User: A lysine on a loop between two strands marks the site on my target, an ArsR/SmtB family metalloregulator transcription factor from Rubrobacter. The binder is an antibody Fv.

Target: MRPMHGTRRTRPAEAGPADAHIAPEIREASELLKVLGDLTRMRLLCALLREGELSVGGLQAALGMSQSAVSHQLRVLRDARLVGFERSGKTVRYSLADDHVRDLLRVVLEHARHD

Starting design: VH: EVQLVESGGGLVQPGGSLRLSCAASGFTLNNSVINWVRQAPGKGLEWVGEIPIILDESTTHYAESVKGRFTISRDDSKNSLYLQMNSLKTEDTAVYYCARQELLLDPSEPSNPDGDPWGQGTTVTVSS VL: DIVMTQTPLSLSVTPGQPASISCKSSQSVLNREGKTYLNWVLQKPGQSPQRLIYEVSNRASGVPDRFSGSGSGTDFTLKISRVEAEDVGVYYCMQSLKPLTFGQGTKLEIK

Here is the predicted structure of the unmutated complex.
């Protein structure tokens, strides 16, 4: 009868060797693409691509979503640095974070349109 | 009714720390900017910092006089904000208020005449 | 920072007489939608600040119509048509386009 000694992994105190070999920008790019892999977030980003900038109310109208749902998606996209915002008094307008995000979306959409 | 209530003030020695709370009722914190404003004895109103609630702490702004010593945070489950004050100085002695700026979902809509309350204030005394 | 400058800093008014307070901002407080984020706040003795006027000329709820705000560009005015004993306190202009900044305050007293 084999002992159970080999079935439990020791708790690693440090990062594994594979993690030490990954450049931080590759890990960040991977996380960014995971955020883009959601249909609702892609619809939101495409609305900003078309319109340039939109308020929460404008995004609600464009997407057919509640205020709380739009605000949640904006927070996810803001955390991923895919959208920016500008506040002017009591108004907030959202846009794509920069030209790189705009270009990325255009390339992805161009690729998806091959037929 | 839209209300803000501050608490946590008290007497503290220079170099000490204190945490103030701002509890909101009659509205949820989303779509607001909440400001901390203070008033030293016999002086005018001074802005301390703000947190836009729909955004993370990276968009929080502070007055230069408190930057690096004060931190604003929030707890959505308690509908509350906090002002953590570290390395307190005698010049931080003041009544501390929180004040709301309600954000407009549609920029063309008129502002709510009742939407931007001030709290009653909480007193912080920094004295050796 | 947008600097707010009030004049006068102190005002002594006979009951029933008008009062006027000026506020000048160092730059425009107009947003892209054409709203001007100039506010007036009153702090009565022993009380917290309360909003009187928002967006230049709109009275907050419960504010008597003897209070009126006006102005454009960078020059703004608060007027009280007939000062009453309950109007004593310190009046601040405040901009809310950017992080809040306040005028120095105008102390209004009855004489």
């Amino acid at each position: 009868m084999r002992p159970m000694h080999g079935t439990r992994r020791t708790r690693p105190a440090e990062a594994g060797p594979a993690d030490a070999h990954i450049a931080p920008e590759i890990r960040e790019a991977s996380e960014l693409l995971k955020v883009l892999g959601d249909l609702t977030r892609m619809r939101l980003l495409c609305a900003l691509l078309r319109e340039g900038e939109l308020s929460v109310g404008g995004l609600q109208a464009a997407l057919g979503m509640s205020q709380s749902a739009v605000s949640h998606q904006l927070r996810v996209l803001r955390d991923a640095r895919l959208v920016g915002f500008e506040r002017s008094g009591k108004t907030v307008r959202y846009s794509l974070a920069d030209d790189h995000v705009r270009d990325l979306l255009r390339v992805v959409l161009e690729h998806a349109r091959h037929d | 009714e839209v209300q803000l209530v501050e608490s946590g003030g008290g007497l503290v020695q220079p170099g000490g720390s204190l945490r103030l709370s701002c509890a909101a009722s009659g509205f949820t914190l989303n779509n607001s900017v909440i400001n901390w404003v203070r008033q030293a004895p016999g002086k005018g109103l001074e802005w301390v910092g703000e947190i836009p609630i729909i955004l993370d702490e990276s968009t929080t702004h502070y007055a230069e006089s408190v930057k690096g010593r004060f931190t604003i945070s929030r707890d959505d489950s308690k509908n509350s904000l906090y002002l953590q004050m570290n390395s307190l100085k005698t010049e931080d002695t003041a009544v501390y208020y929180c004040a709301r700026q309600e954000l407009l979902l549609d920029p063309s809509e008129p502002s709510n005449p009742d939407g931007d309350p001030w709290g009653q204030g909480t007193t912080v005394t920094v004295s050796s | 920072d947008i600097v707010m400058t009030q004049t006068p800093l102190s005002l002594s008014v006979t009951p029933g007489q008008p009062a006027s307070i000026s506020c000048k901002s160092s730059q425009s407080v107009l947003n892209r939608e054409g709203k001007t984020y100039l506010n007036w706040v009153l702090q009565k003795p022993g009380q917290s600040p309360q909003r009187l006027i928002y967006e230049v000329s709109n009275r907050a709820s419960g504010v008597p119509d003897r209070f009126s705000g006006s102005g454009s560009g960078t020059d703004f005015t608060l007027k009280i048509s007939r000062v009453e004993a309950e109007d004593v306190g310190v009046y601040y202009c405040m901009q809310s386009l950017k992080p809040l900044t306040f005028g120095q305050g105008t102390k209004l007293e009855i004489k």

How do they meet?

Model: Every structure and outcome here is computed rather than measured. Binder residues carry H: or L: for the heavy or light chain, target residues have no prefix, and numbering is sequential along each chain.

That lysine, K90, forms a salt bridge with H:D116 and lies against CDR-H3 and L:Y37. On the flanking strands, R87 pairs with H:E50 and R93 with L:E33.

User: Is the H:D116K variant expected to keep, gain or lose binding?

Model: It is likely to lose a great deal. The aspartate in CDR-H3 pairs with K90, whereas the lysine finds no lasting partner. Replacing an attraction with a like charge probably explains the loss. The starting design stays.

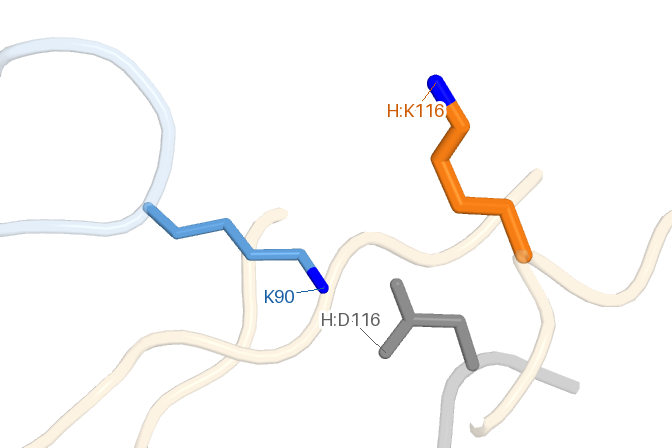
H:D116K beside K90, with the old side chain gray, the new one orange and target residues blue. Only one of the repeated predictions is pictured each time, with dashes for its possible hydrogen bonds; only those that persist from model to model count as bonds in the text.

User: Claim: H:P52L improves predicted binding over the starting design. Agree or disagree?

Model: Agree, it is predicted to bind better. The proline in CDR-H2 has no steady contact, while leucine rests against F85 and R87, and H:E57 gains a salt bridge with R78. A longer nonpolar side chain plausibly suits the aromatic ring and the arginine's hydrocarbon stem, and removing proline may also let the loop adjust. This becomes the best design so far.

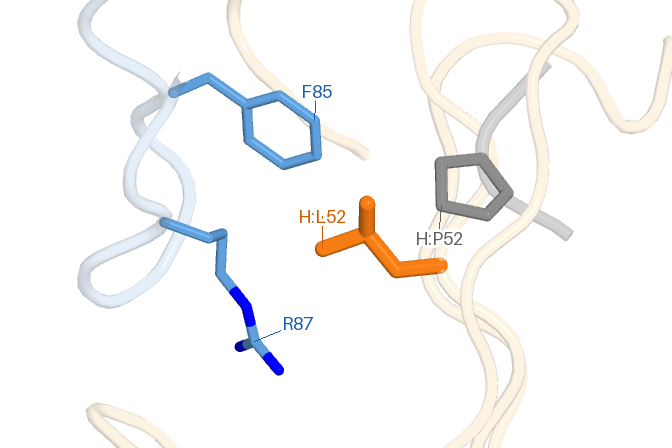
H:P52L with target residues F85 and R87.

User: Does H:I54L push the predicted affinity up or down?

Model: Neither direction, it seems. Leucine keeps this CDR-H2 position against F85 and V92 and also reaches Y94, but H:L52 loses contact with R87. The gain and loss may cancel, and the edit is not kept.

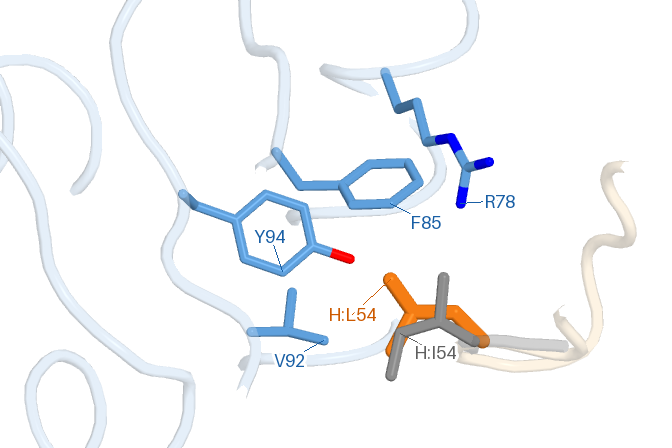
H:I54L among R78, F85, V92 and Y94.

User: If L:Y37D were made, would binding suffer?

Model: Yes, it is predicted to suffer. The CDR-L1 tyrosine lies against G89 and K90 and hydrogen bonds to the K90 backbone. Aspartate only grazes that loop, and L:N31 loses its hydrogen bonds to S88 and T91. L:R32 gains contacts with E86 and S88, apparently too little to compensate. Even beside a lysine, a short acid seems a poor substitute, so tyrosine stays.

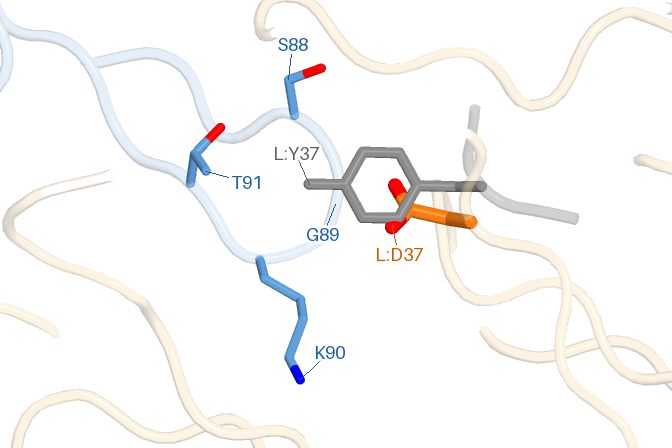
L:Y37D beside S88, G89, K90 and T91.

User: Is the H:E57I variant a poorer binder than the best design so far?

Model: Yes, a poorer one by prediction. Isoleucine in this CDR-H2 position still touches R78 but cannot form glutamate's salt bridge. That pairing seems worth more than relief from the nearby negative charge of D79. Glutamate stays.

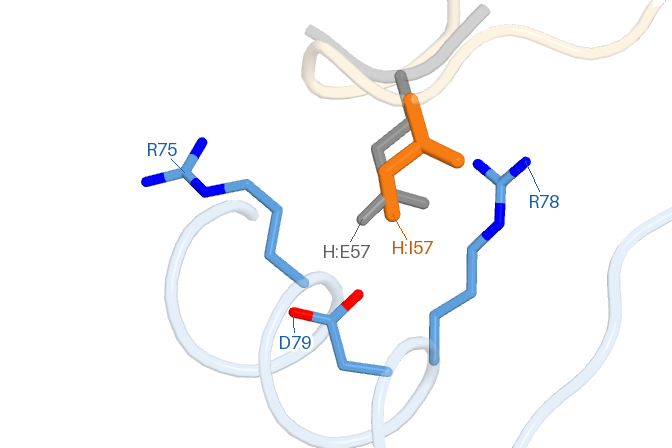
H:E57I with R75, R78 and D79.

User: Would a variant combining H:D56G, H:S111V and L:E33D keep, gain or lose binding?

Model: It is likely to lose binding. Glycine in CDR-H2 gives up a faint touch on R75, while valine in CDR-H3 sits more closely against K90 than serine does. In CDR-L1, the shorter aspartate loses glutamate's hydrogen bond to T91 and salt bridge with R93. H:L52 also leaves F85 and R87, and H:Q101 loses its bond to R87, although new hydrogen bonds form to K90 and S88. No single edit can be blamed, and none is kept.

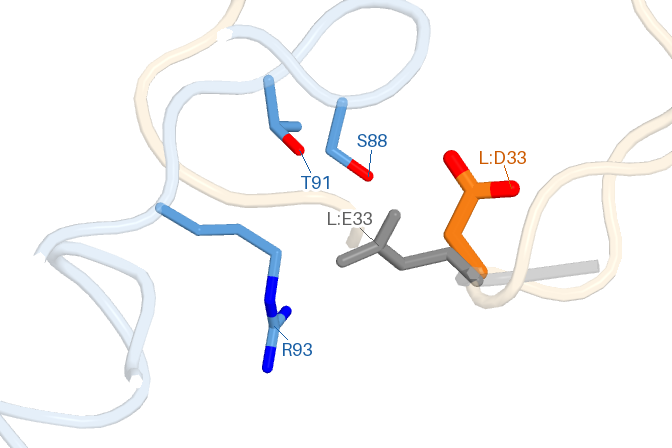
L:E33D with S88, T91 and R93.

User: Claim: the H:D56T variant is predicted to bind better than the best design so far. Agree or disagree?

Model: Disagree; its predicted binding is worse. Aspartate only brushes R75, and threonine only brushes S71 and R75, so the direct contacts explain little. Next door, H:L55 loses L74 and Y94 while H:E57 gains R75, which suggests a shift in the loop. Aspartate stays.

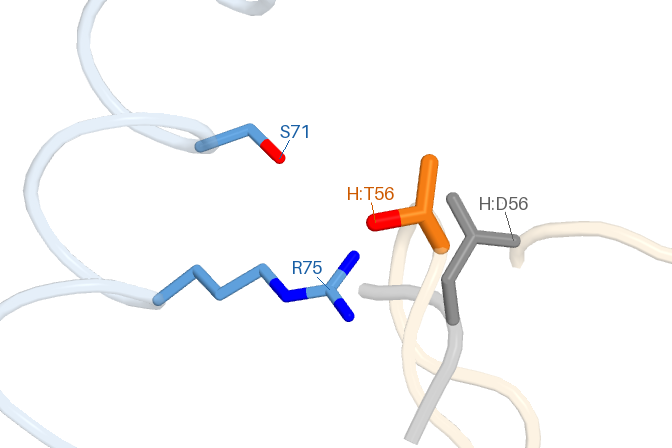
H:D56T near S71 and R75.

User: Do H:I54V, H:L103D and H:L105V together push affinity up or down?

Model: Far down, in the prediction. The variant cannot be placed reliably on the target, so its contacts are unknown. Before the edits, H:I54 touches F85 and V92, while in CDR-H3, H:L103 nestles among R87, K90 and V92, and H:L105 meets V56 and Q67. Shortening two nonpolar side chains and charging a third may undermine this packing, but their effects cannot be separated. The set is dropped.

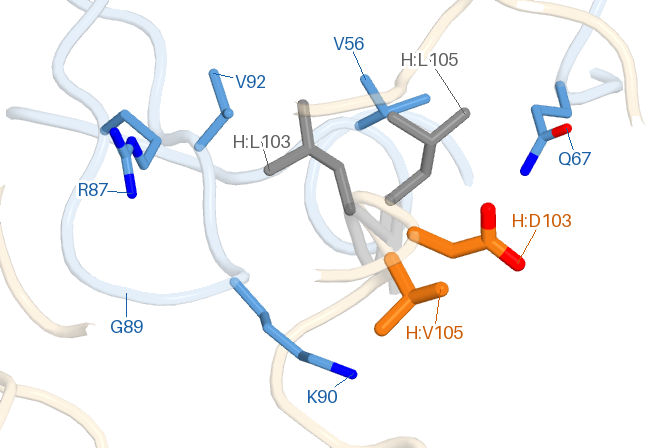
H:L105V and H:L103D laid onto the earlier design's pose, with V56, Q67, R87, K90 and V92.

User: Would binding suffer with L:L97V?

Model: Yes, it is expected to. This CDR-L3 position keeps its backbone hydrogen bond with G89, but valine loses leucine's contact with S88, probably because it is shorter. L:R32 gains contacts with E86 and S88 and no longer crowds the charge of R93, yet that seems not to make up the difference. Leucine stays.

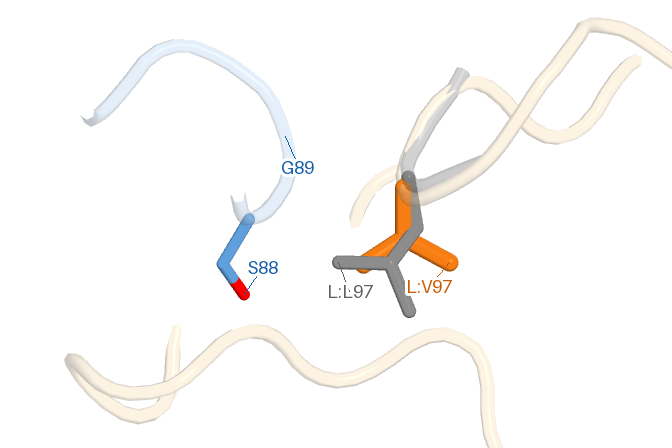
L:L97V beside S88 and G89.

User: Is the H:E50R variant a poorer binder than the best design so far?

Model: Yes, it is predicted to be far poorer. The CDR-H2 glutamate forms a salt bridge with R87, and with arginine there no dependable arrangement of the complex emerges. A bulky positive side chain facing another arginine is the likely problem. Glutamate stays.

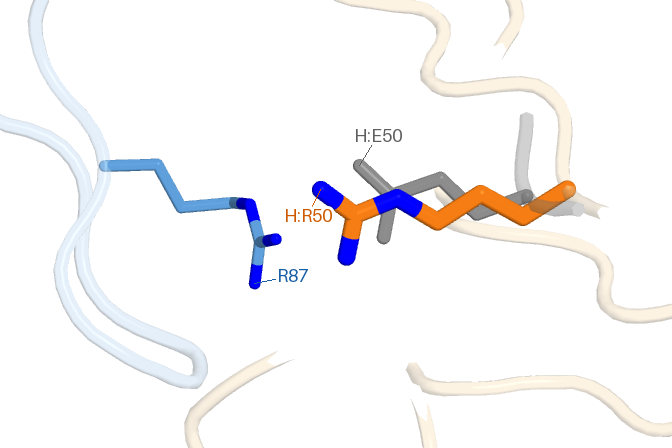
H:E50R with target residue R87.

User: Is H:E57K expected to keep, gain or lose binding?

Model: It is likely to lose binding. Lysine still lies against R78 and forms a salt bridge with D79 instead. Both isoleucine and lysine keep the contact with R78 and fare worse, which points to the charge pairing with R78 as the valuable part. The edit is dropped.

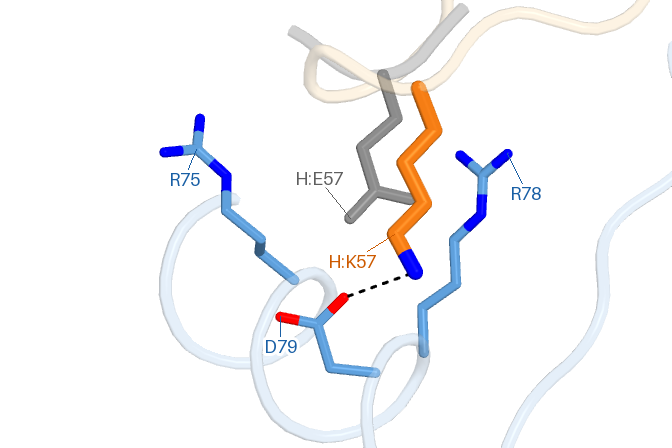
H:E57K with R75, R78 and D79.

User: Claim: L:Y37F improves predicted binding. Agree or disagree?

Model: Disagree; the modelled binding is worse. Phenylalanine keeps the ring against G89 and K90 but lacks the hydroxyl that bonds to the K90 backbone. Aspartate loses that bond too, and this smaller change suggests that it matters in itself. Tyrosine stays.

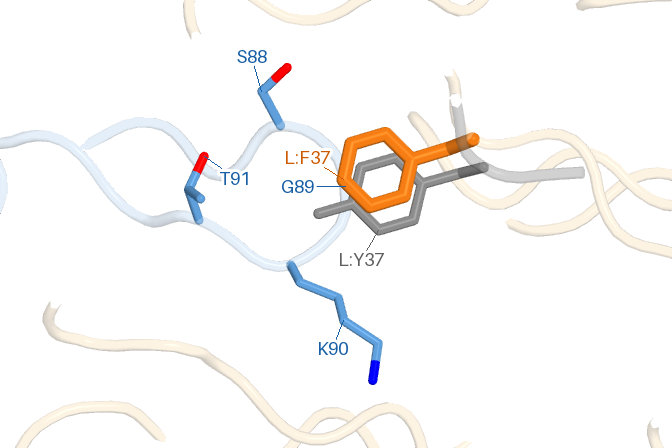
L:Y37F beside S88, G89, K90 and T91.

User: In your view, does H:T59A move affinity up or down?

Model: Neither, as far as the prediction goes. The CDR-H2 threonine only skims R78 and F85, and alanine has no persistent contact, so there seems little to lose. Elsewhere, hydrogen bonds appear to G89 and R87 while L:N31 loses its bond to T91. The edit is not carried forward.

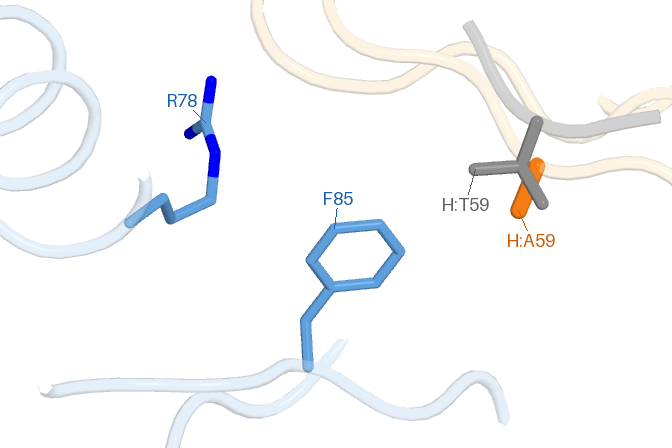
H:T59A near R78 and F85.

User: If L:E33R were made, would binding suffer?

Model: Yes, the predicted loss is large. Glutamate hydrogen bonds to T91 and pairs with R93, whereas arginine makes only glancing contact with T91. Another positive charge probably sits badly where L:R32 is already close to R93. The edit is dropped.

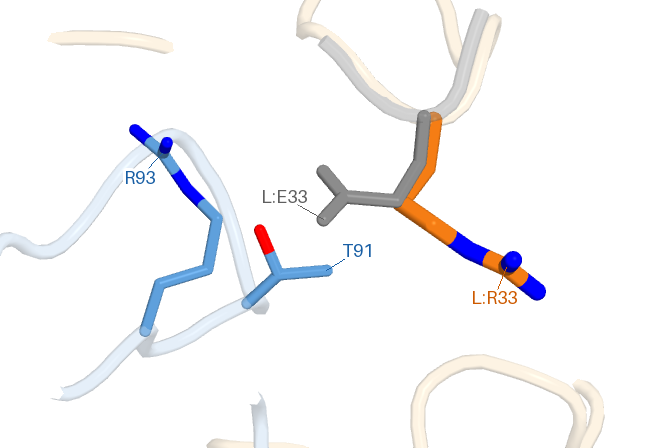
L:E33R with T91 and R93.

User: Is the H:L55N variant a poorer binder than the best design so far?

Model: No, it is predicted to be a better one. Leucine in this CDR-H2 position touches S71, L74 and Y94. Asparagine gives up L74 and Y94 but stays against S71 and hydrogen bonds to its backbone, while its own backbone bonds to R75. H:E57 also takes over contact with F85 from H:L52 and is no longer close to D79. Polar bonds to this helix may be worth more than the lost packing. This becomes the best design so far.

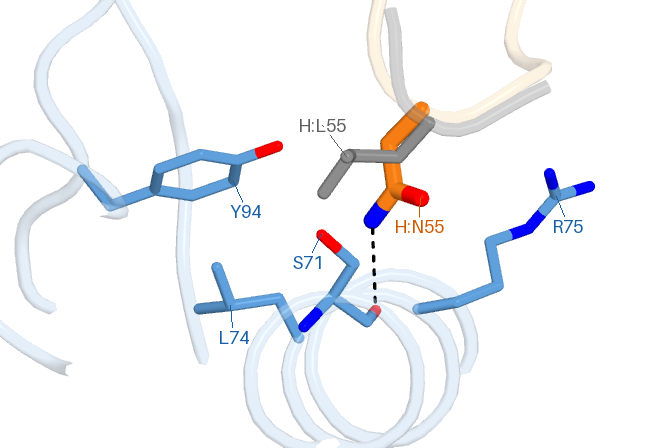
H:L55N among S71, L74, R75 and Y94.

User: Is a variant with H:I54V, L:N31D and L:E33D expected to keep, gain or lose binding?

Model: It is likely to gain binding. Valine preserves the contacts with F85 and V92. In CDR-L1, L:N31 bonds to T91 and the S88 backbone, whereas L:D31 bonds to S88 and forms a salt bridge with R93. L:D33 keeps the hydrogen bond to T91 but gives up R93. H:V33 also gains contact with R87, and H:Q101 bonds to the G89 backbone.

L:D31 appears to take over the pairing with R93, which the earlier variant containing L:E33D loses. Still, no edit is tested alone, so the credit is shared, and all three are kept.

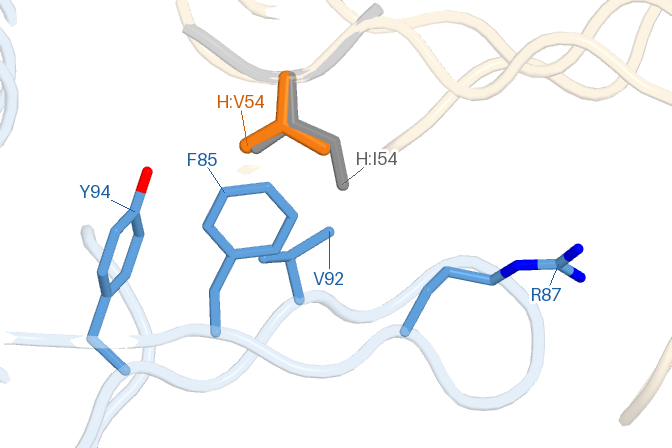
H:I54V with F85, R87, V92 and Y94.

User: Which design is best overall, and what does this target want?

Model: The best carries H:P52L, H:I54V, H:L55N, L:N31D and L:E33D. It is predicted to bind far better than the start, with a confidently modelled interface.

Final design: VH: EVQLVESGGGLVQPGGSLRLSCAASGFTLNNSVINWVRQAPGKGLEWVGEILIVNDESTTHYAESVKGRFTISRDDSKNSLYLQMNSLKTEDTAVYYCARQELLLDPSEPSNPDGDPWGQGTTVTVSS VL: DIVMTQTPLSLSVTPGQPASISCKSSQSVLDRDGKTYLNWVLQKPGQSPQRLIYEVSNRASGVPDRFSGSGSGTDFTLKISRVEAEDVGVYYCMQSLKPLTFGQGTKLEIK

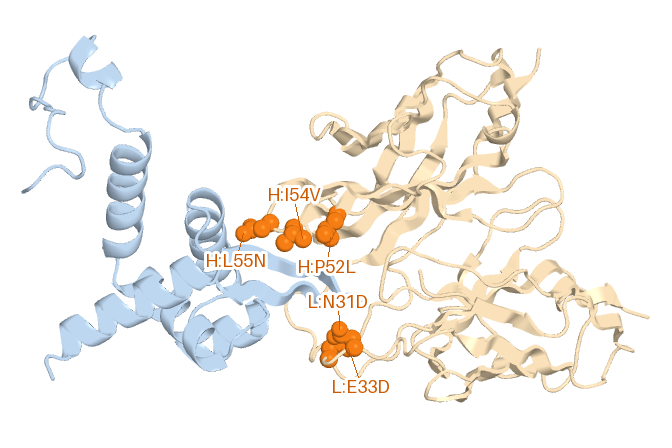
The whole final complex, with the target pale blue, the binder pale orange and side chains that differ from the start as orange spheres.

The predictions favor acids facing the target's basic residues: H:E50 at R87, H:D116 at K90, H:E57 at R78, and a CDR-L1 acid within reach of R93. Around the K90 loop, they favor L:Y37 with its hydroxyl and the full reach of L:L97.

Nonpolar side chains suit the strand surface of F85, R87 and V92, with leucine at H:52 and some latitude at H:54. H:L103 and H:L105 supply further packing, though neither is tested alone. Against the helix at S71, asparagine is favored over leucine at H:55.

The predictions argue most strongly against reversing the charges that face R87, K90 and R93. They also disfavor removing the acid at H:57, putting threonine at H:56, and shortening or charging several packing residues at once.